Biochemist: What surface does this minibinder cover on its target, a YCII-related domain-containing protein from Cellulomonas?

Structural biologist: It lies across several strands and the helices beside them. The structures and binding effects are all computed rather than measured, and may be mistaken.

Biochemist: The target sequence is: MSTQTFVVLLYATEGDWDGADEATKAEYYRQHGDYDDQAADFGVTFLASEALQSVTTAVTLRRSGDDAEVTEGPFAETAEQLGGFYLVTAPNREAVLKHAMLLPEYTIEVREIAQM

The 84-residue starting binder is: MTKKEKIKQAVENLKEATKDADDSWFLGPFLLRALLAAIKEQGFDISAEELLDLVIKNSTSDKVFAKENMLESFMLVVDEVVSR

Co-folded model of the target and the binder:
């Protein structure tokens, strides 16, 4: 059975964590734990995962000919910012999405890695 | 090194790697995953759910999920897992 590789990008509003009480944080961790513990049930294997630093550390480079401009902040101004990602293998995108339903209520973008 | 010592070294490596990192709702769960991986690498069987329960149990602070407190709790958790 062939598998494909996907990136799973997690977006959320950064300020929500700082204001959450400990019970809310514990539930967040439980949801992540379920995601980790149940991956095999969906045929999902983790290749990598990383948490990003605060969006306040982001810089954006834009090029035009020989000119370059660096601005502080993320590429796009949105209410939700990229905070982390997983790199996974799975049988198909549907499996990735079903598994991702176990995560906290992030906005989640799934995109297949081009096979080279 | 013993299995316990290898896992505790992994926790020390996590402390060093994250010493300048801000707390965030992504950082904590990923630290827990790293500890889980280190424990399993040494042949101990534990779920992420069980590991979280042990972290909560071994916390010495109301701020269970503050980065520094969690990393300190990891050391106590390793002792408990290895002794089971």

Binder F65, in a loop, rests against target K25, A26 and Y29, with a backbone hydrogen bond to E22. If the binder carried F65I, would binding get stronger?

Structural biologist: No, predicted binding stays about the same. Isoleucine keeps those contacts and adds packing against target W17 and E22, so a ring seems dispensable here. The start remains the running best.

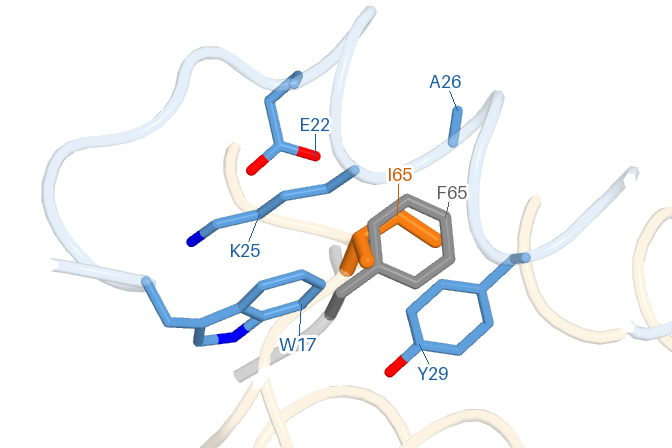
F65I beside target W17, E22, K25, A26 and Y29, with the old side chain gray, the new orange and target residues blue. Dashes in these pictures mark polar contacts in a single prediction; a bond that most other predictions lack is treated as absent in the text.

Biochemist: Binder L52, in helix 3, sits against target Y29 and R30, while loop residue D62 grazes target E22. Verdict on L52K with D62H?

Structural biologist: Strongly detrimental in the prediction, with no reliable placement of the binder. A positive charge near target R30 may be unwelcome, but either swap could be responsible.

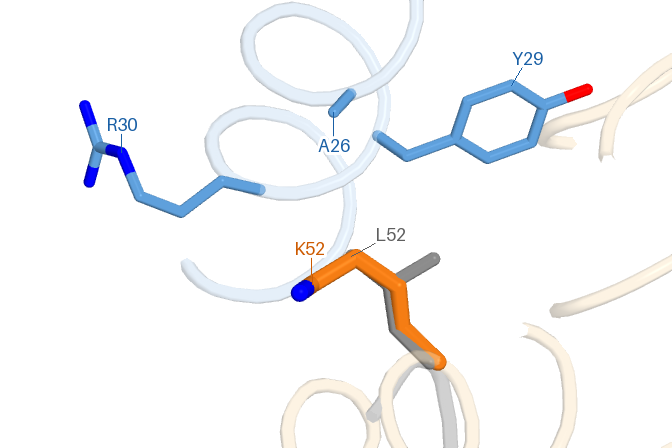
L52K with target A26, Y29 and R30.

Biochemist: Binder R33, in helix 2, makes a salt bridge to target D36, hydrogen-bonds to S49 and touches F46. Say we engineer in R33M. Gain, loss, or no real change?

Structural biologist: No real change is predicted, so arginine stays. Methionine lies against target D36, F46 and Y86. Packing by a long, flexible chain apparently makes up for the missing polar bonds.

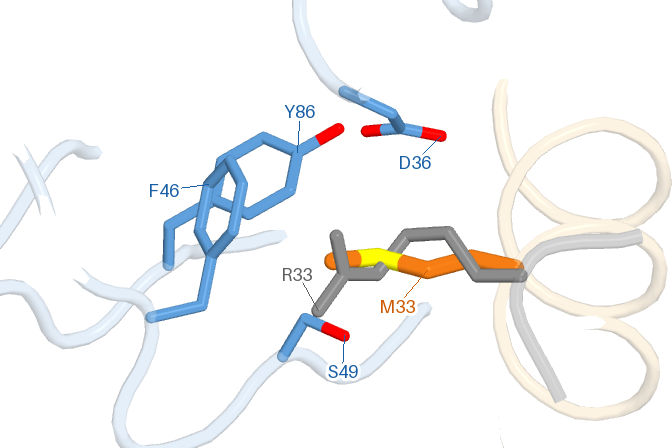
R33M among target D36, F46, S49 and Y86.

Biochemist: Binder F26, also in helix 2, nestles among target L10, A51, G83 and Y106. Is the F26D candidate predicted to be the better binder?

Structural biologist: No, it is predicted far worse, and its position on the target becomes uncertain. Aspartate probably both underfills this largely nonpolar pocket and pays to shed the water around its charge.

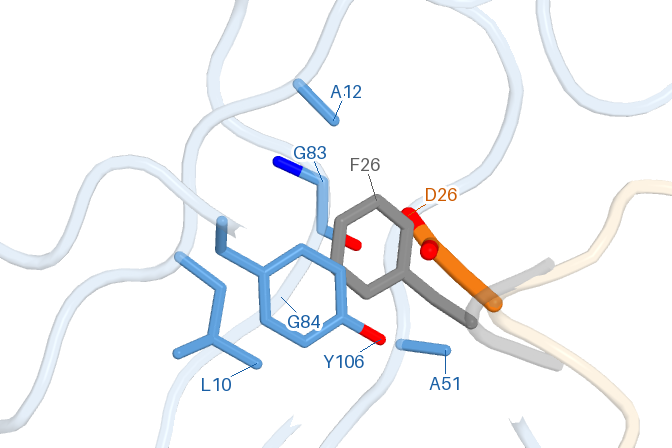
F26D with target L10, A51, G83 and Y106.

Biochemist: Binder E49, in helix 3, hydrogen-bonds through the backbone to target D37, despite their like charges. If we introduce E49Y with R33I, giving up the bridge to target D36, should we expect improvement?

Structural biologist: No, expect a steep decline. There is no dependable bound arrangement to inspect. Branched isoleucine may fit where arginine sits less well than methionine does, though the tyrosine could also contribute.

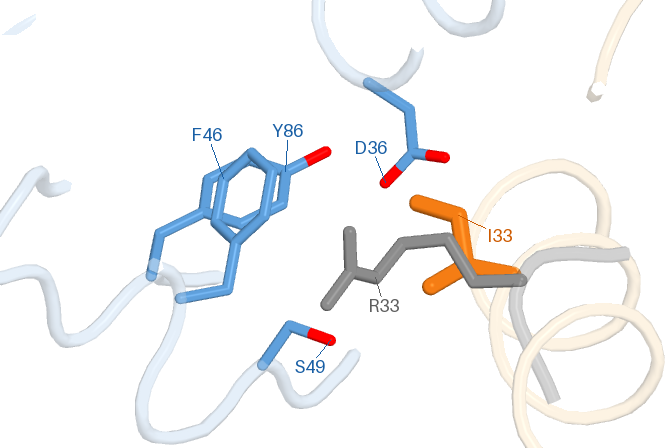
R33I with target D36, F46, S49 and Y86.

Biochemist: Binder S47, in a loop, just brushes target D37. If the binder carried S47N along with R33N, again replacing the partner of target D36, would binding strengthen?

Structural biologist: No, it is predicted to weaken greatly, leaving no trustworthy contacts. Asparagine may be too short to span the site that arginine fills, but its effect is not separated from that of S47N.

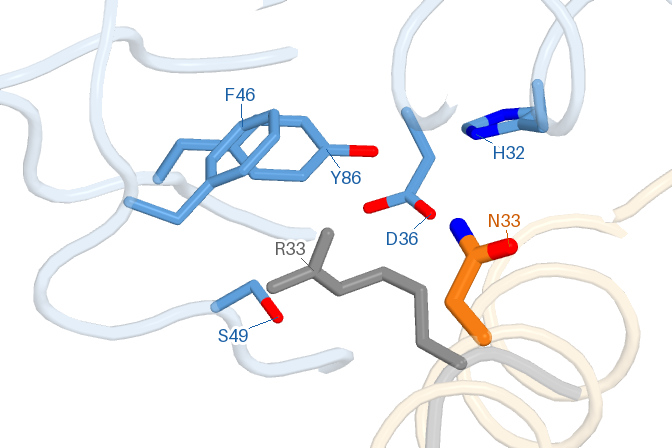
R33N with target H32, D36, F46, S49 and Y86.

Biochemist: Binder D23, in a loop, has no consistent target contact, and L32 in helix 2 scarcely reaches target Y29. Verdict on D23E with L32M?

Structural biologist: Beneficial, as modelled, and this candidate becomes the running best. Binder M32 settles against target Y29, while E23 lightly touches target W17. Flexible methionine plausibly fits the tyrosine ring better, although the credit belongs to the pair.

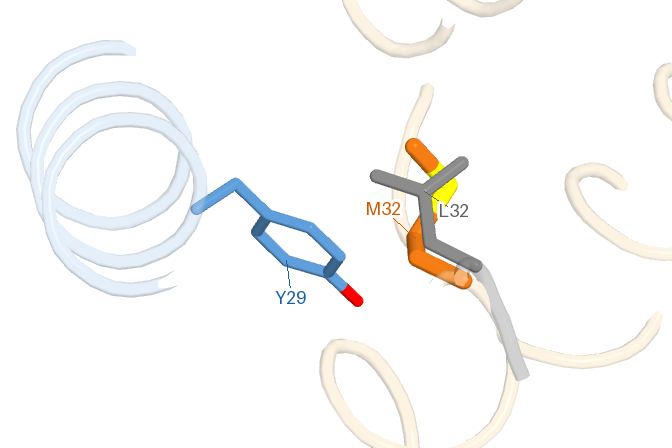
L32M beside target Y29.

Biochemist: Binder V64, in a loop, has a backbone hydrogen bond to target E22. Say we add V64Y. Gain, loss, or no real change?

Structural biologist: A predicted loss, so valine stays. Tyrosine keeps the same backbone bond and gains no partner for its ring. The contacts don't explain the decline.

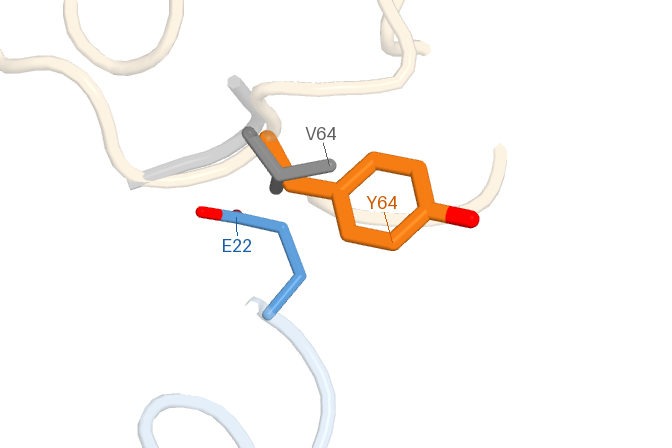
V64Y beside target E22.

Biochemist: Binder M70, in helix 4, leans on target Y29. Is the M70L candidate predicted to bind better?

Structural biologist: Yes, predicted better, so it joins D23E and L32M in the running best. Leucine still meets target Y29. Elsewhere, binder E23 gains a hydrogen bond to target W17, and binder F26 loses touch with target A51. Leucine has fewer rotatable bonds than methionine, so it may give up less freedom on binding.

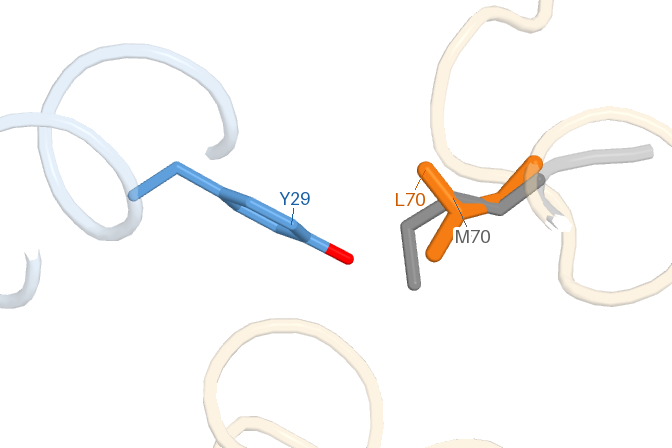
M70L beside target Y29.

Biochemist: Binder loop residue W25 now contacts target D16, W17, A20 and Y28, while binder R33 engages target D36, F46, S49 and Y86. Should we expect improvement from W25Y with R33I?

Structural biologist: No, expect a decline. The tyrosine trades target A20 for A12 and Y106, while the isoleucine retains only packing against target D36. Binder E23 also loses its hydrogen bond. Reduced reach at position 33 is a plausible cause, though the smaller ring may matter too.

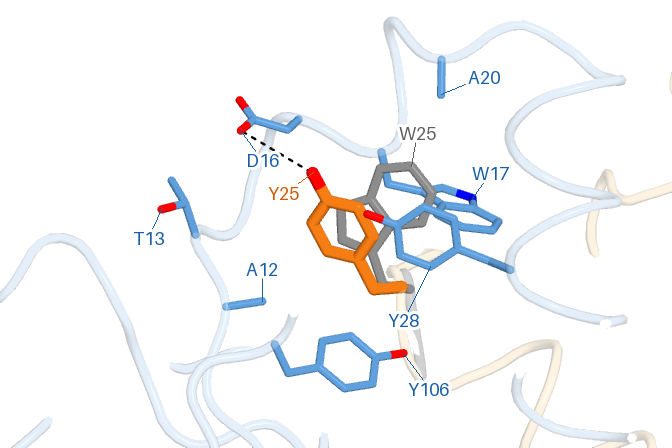
W25Y among target A12, D16, W17, A20, Y28 and Y106.

Biochemist: Binder L27, in helix 2, skims target A51, as binder S47 does target D37. With L27T and S47K, would binding get stronger?

Structural biologist: No, it is expected to weaken instead. Threonine makes no lasting contact, and lysine lies against target D37 without forming a salt bridge. Threonine favors helices less than leucine does, which might contribute.

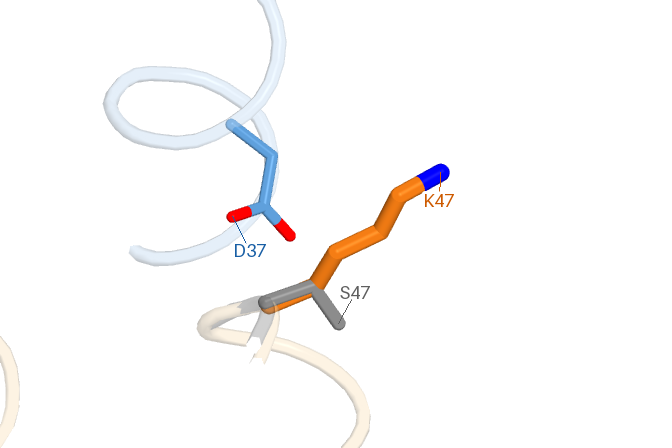
S47K beside target D37.

Biochemist: Binder D20, in a loop, grazes target Q53, and binder F26 sits among target L10, A12, G83 and Y106. Verdict on D20L with F26G?

Structural biologist: Highly detrimental, by prediction. Leucine finds no steady partner, and glycine only brushes target W17. Binder W25 shifts from target A20 and Y28 toward E14, Q81 and L82. The emptied pocket is the likelier cause, consistent with F26D.

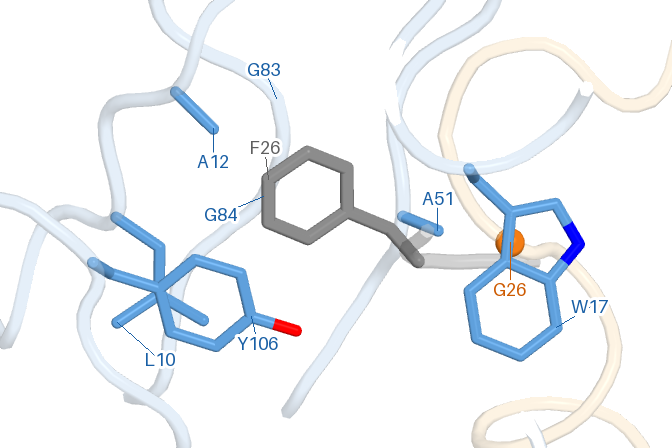
F26G with target L10, A12, W17, G83 and Y106.

Biochemist: Binder S24, in a loop, and G28, in helix 2, make only glancing contact with target W17 and Y29 respectively. Say we build in S24I and G28M. Gain, loss, or no real change?

Structural biologist: A computed loss. Isoleucine reaches target Q53 and S54, and methionine meets target W17 and Y29. However, binder E23 loses its bond to target W17, binder F30 leaves target L10, and binder L70 leaves target Y29. The added bulk seems to displace existing contacts.

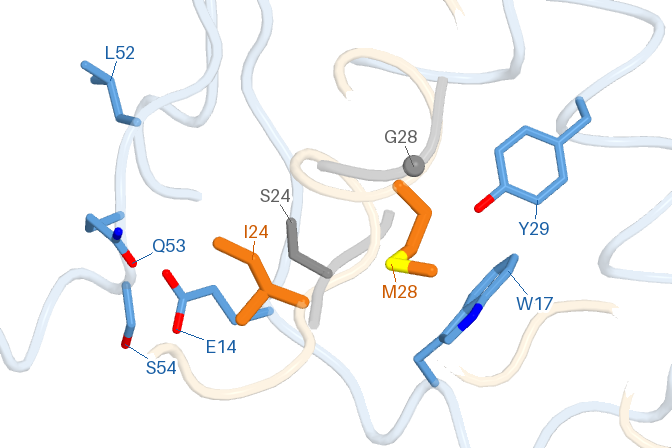
S24I and G28M with target W17, Y29, Q53 and S54.

Biochemist: Binder F30, in helix 2, covers target strand residues L10, S49, E50, A51 and Y86. Is F30V predicted to make a better binder?

Structural biologist: No, predicted worse. Valine reaches only target A51, while binder W25 shifts and E23 loses its hydrogen bond. A short, branched side chain probably cannot cover this broad patch as the phenyl ring does.

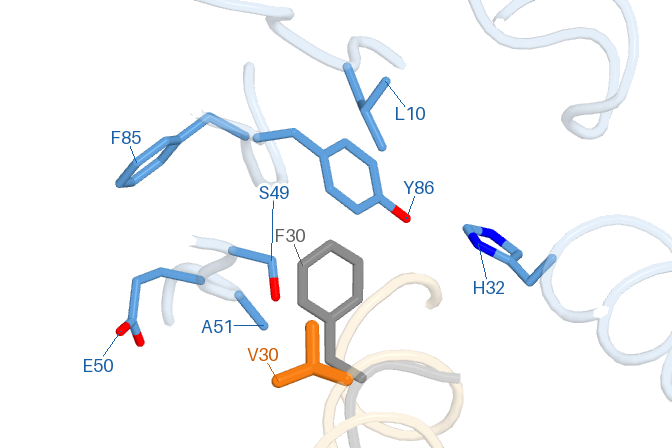
F30V with target L10, S49, E50, A51 and Y86.

Biochemist: Suppose we introduce F26M, replacing the ring beside target L10 and Y106, and L52E, replacing the leucine against target Y29 and R30. Should the binder improve?

Structural biologist: No, expect a large decline. Methionine contacts target L10, A51, G83, G84 and Y106. Glutamate keeps leucine's partners and hydrogen-bonds to the backbone of target R30. Yet binder W25 loses target A20 and Y28, and binder E23 its hydrogen bond. Losing the flat ring or partly burying a charge could each be costly.

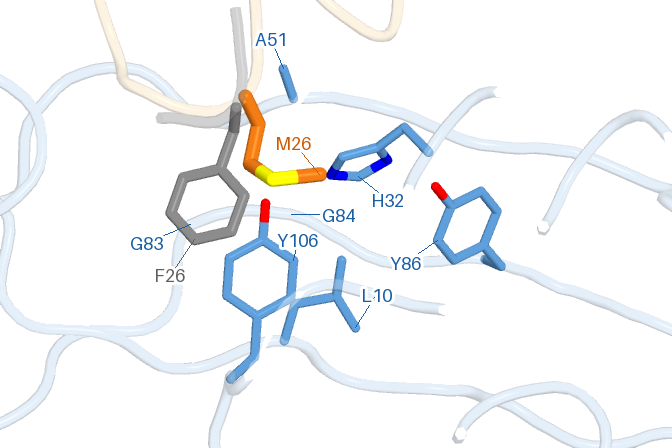
F26M among target L10, A51, G83, G84 and Y106.

Biochemist: If the binder carried W25G and F26Y, changing both the ring against target W17 and Y28 and its neighbor in the pocket by target L10, would binding strengthen?

Structural biologist: No, modelled binding weakens. Tyrosine occupies the pocket and hydrogen-bonds to the backbone of target A12, but glycine hardly reaches target W17. Losing tryptophan's broad surface probably hurts, and the effect of F26Y alone remains unknown.

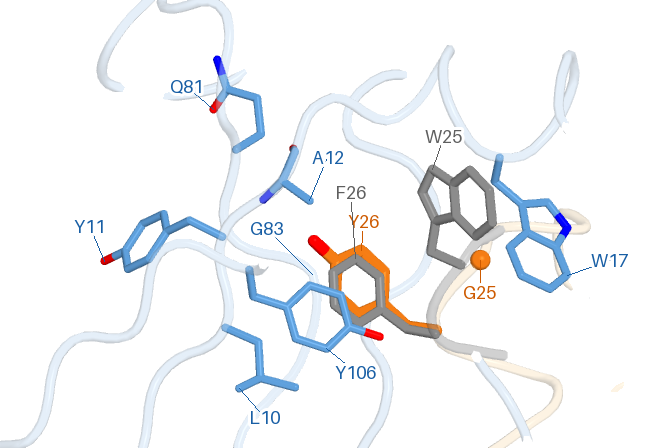
F26Y and W25G with target L10, A12, W17, G83 and Y106.

Biochemist: Binder R33 bridges to target D36 and meets F46, S49 and Y86, while binder S47 skirts target D37. Verdict on R33W with S47K?

Structural biologist: Predicted to be severely detrimental. Tryptophan contacts only target S49, and lysine again rests against target D37. A rigid double ring may be unable to follow arginine's path, but S47K is never seen alone and could share the blame.

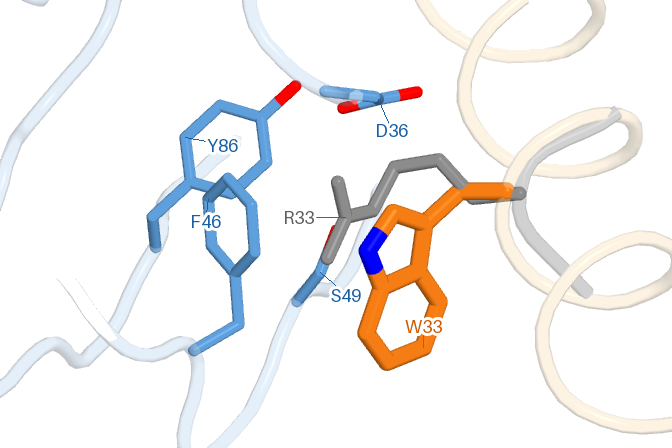
R33W with target D36, F46, S49 and Y86.

Biochemist: Binder E23 hydrogen-bonds to target W17, and binder F30 spreads over the strands around target A51 and Y86. Say we make E23D and F30Y. Gain, loss, or no real change?

Structural biologist: A large predicted loss. The shorter aspartate merely grazes target W17, tyrosine keeps only target A51, and binder R33 loses its packing against target D36. The patch may lack room for an added hydroxyl, and the missing hydrogen bond may add to the cost.

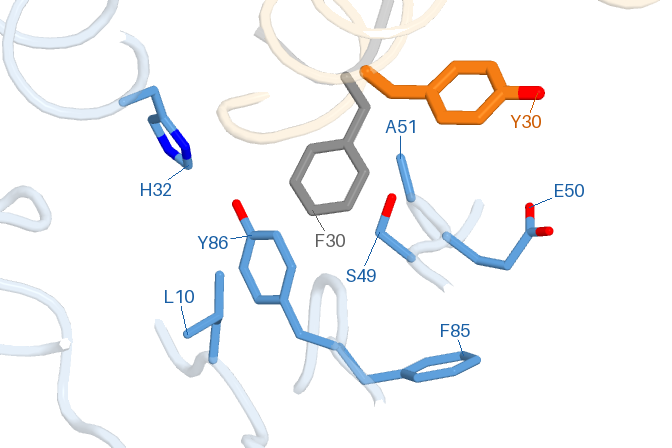
F30Y with target L10, S49, E50, A51 and Y86.

Biochemist: Which candidate comes out best overall?

Structural biologist: The one carrying D23E, L32M and M70L. It is predicted to bind far better than the start, with a confidently modelled interface. Its sequence is: MTKKEKIKQAVENLKEATKDADESWFLGPFLMRALLAAIKEQGFDISAEELLDLVIKNSTSDKVFAKENLLESFMLVVDEVVSR

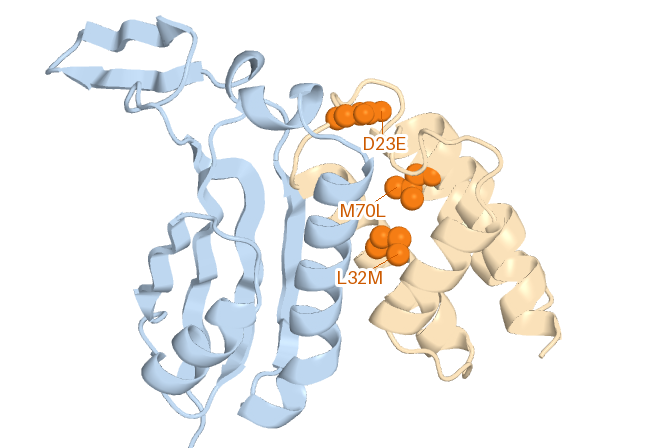
The whole final complex, with the target pale blue, the binder pale orange and the side chains changed by D23E, L32M and M70L as orange spheres.

Biochemist: So what does this target want from a binder?

Structural biologist: The predictions favor phenylalanines at binder positions 26 and 30 against the target's strands, and probably tryptophan at 25 against target W17 and Y28. Around target Y29 they favor nonpolar side chains: binder P29, M32, L52, L70 and either phenylalanine or isoleucine at 65. Binder position 33 suits a long, unbranched chain, arginine or methionine, reaching target D36, F46 and Y86, and glutamate at 23 can hydrogen-bond to target W17.

Single swaps argue against aspartate at binder position 26, valine at 30 and tyrosine at 64. Paired swaps suggest, less firmly, avoiding glycine at 25 or 26, tyrosine at 30, charge at 52, short or bulky residues at 33, and extra bulk at 24 and 28 that adds contacts at the expense of those already in place.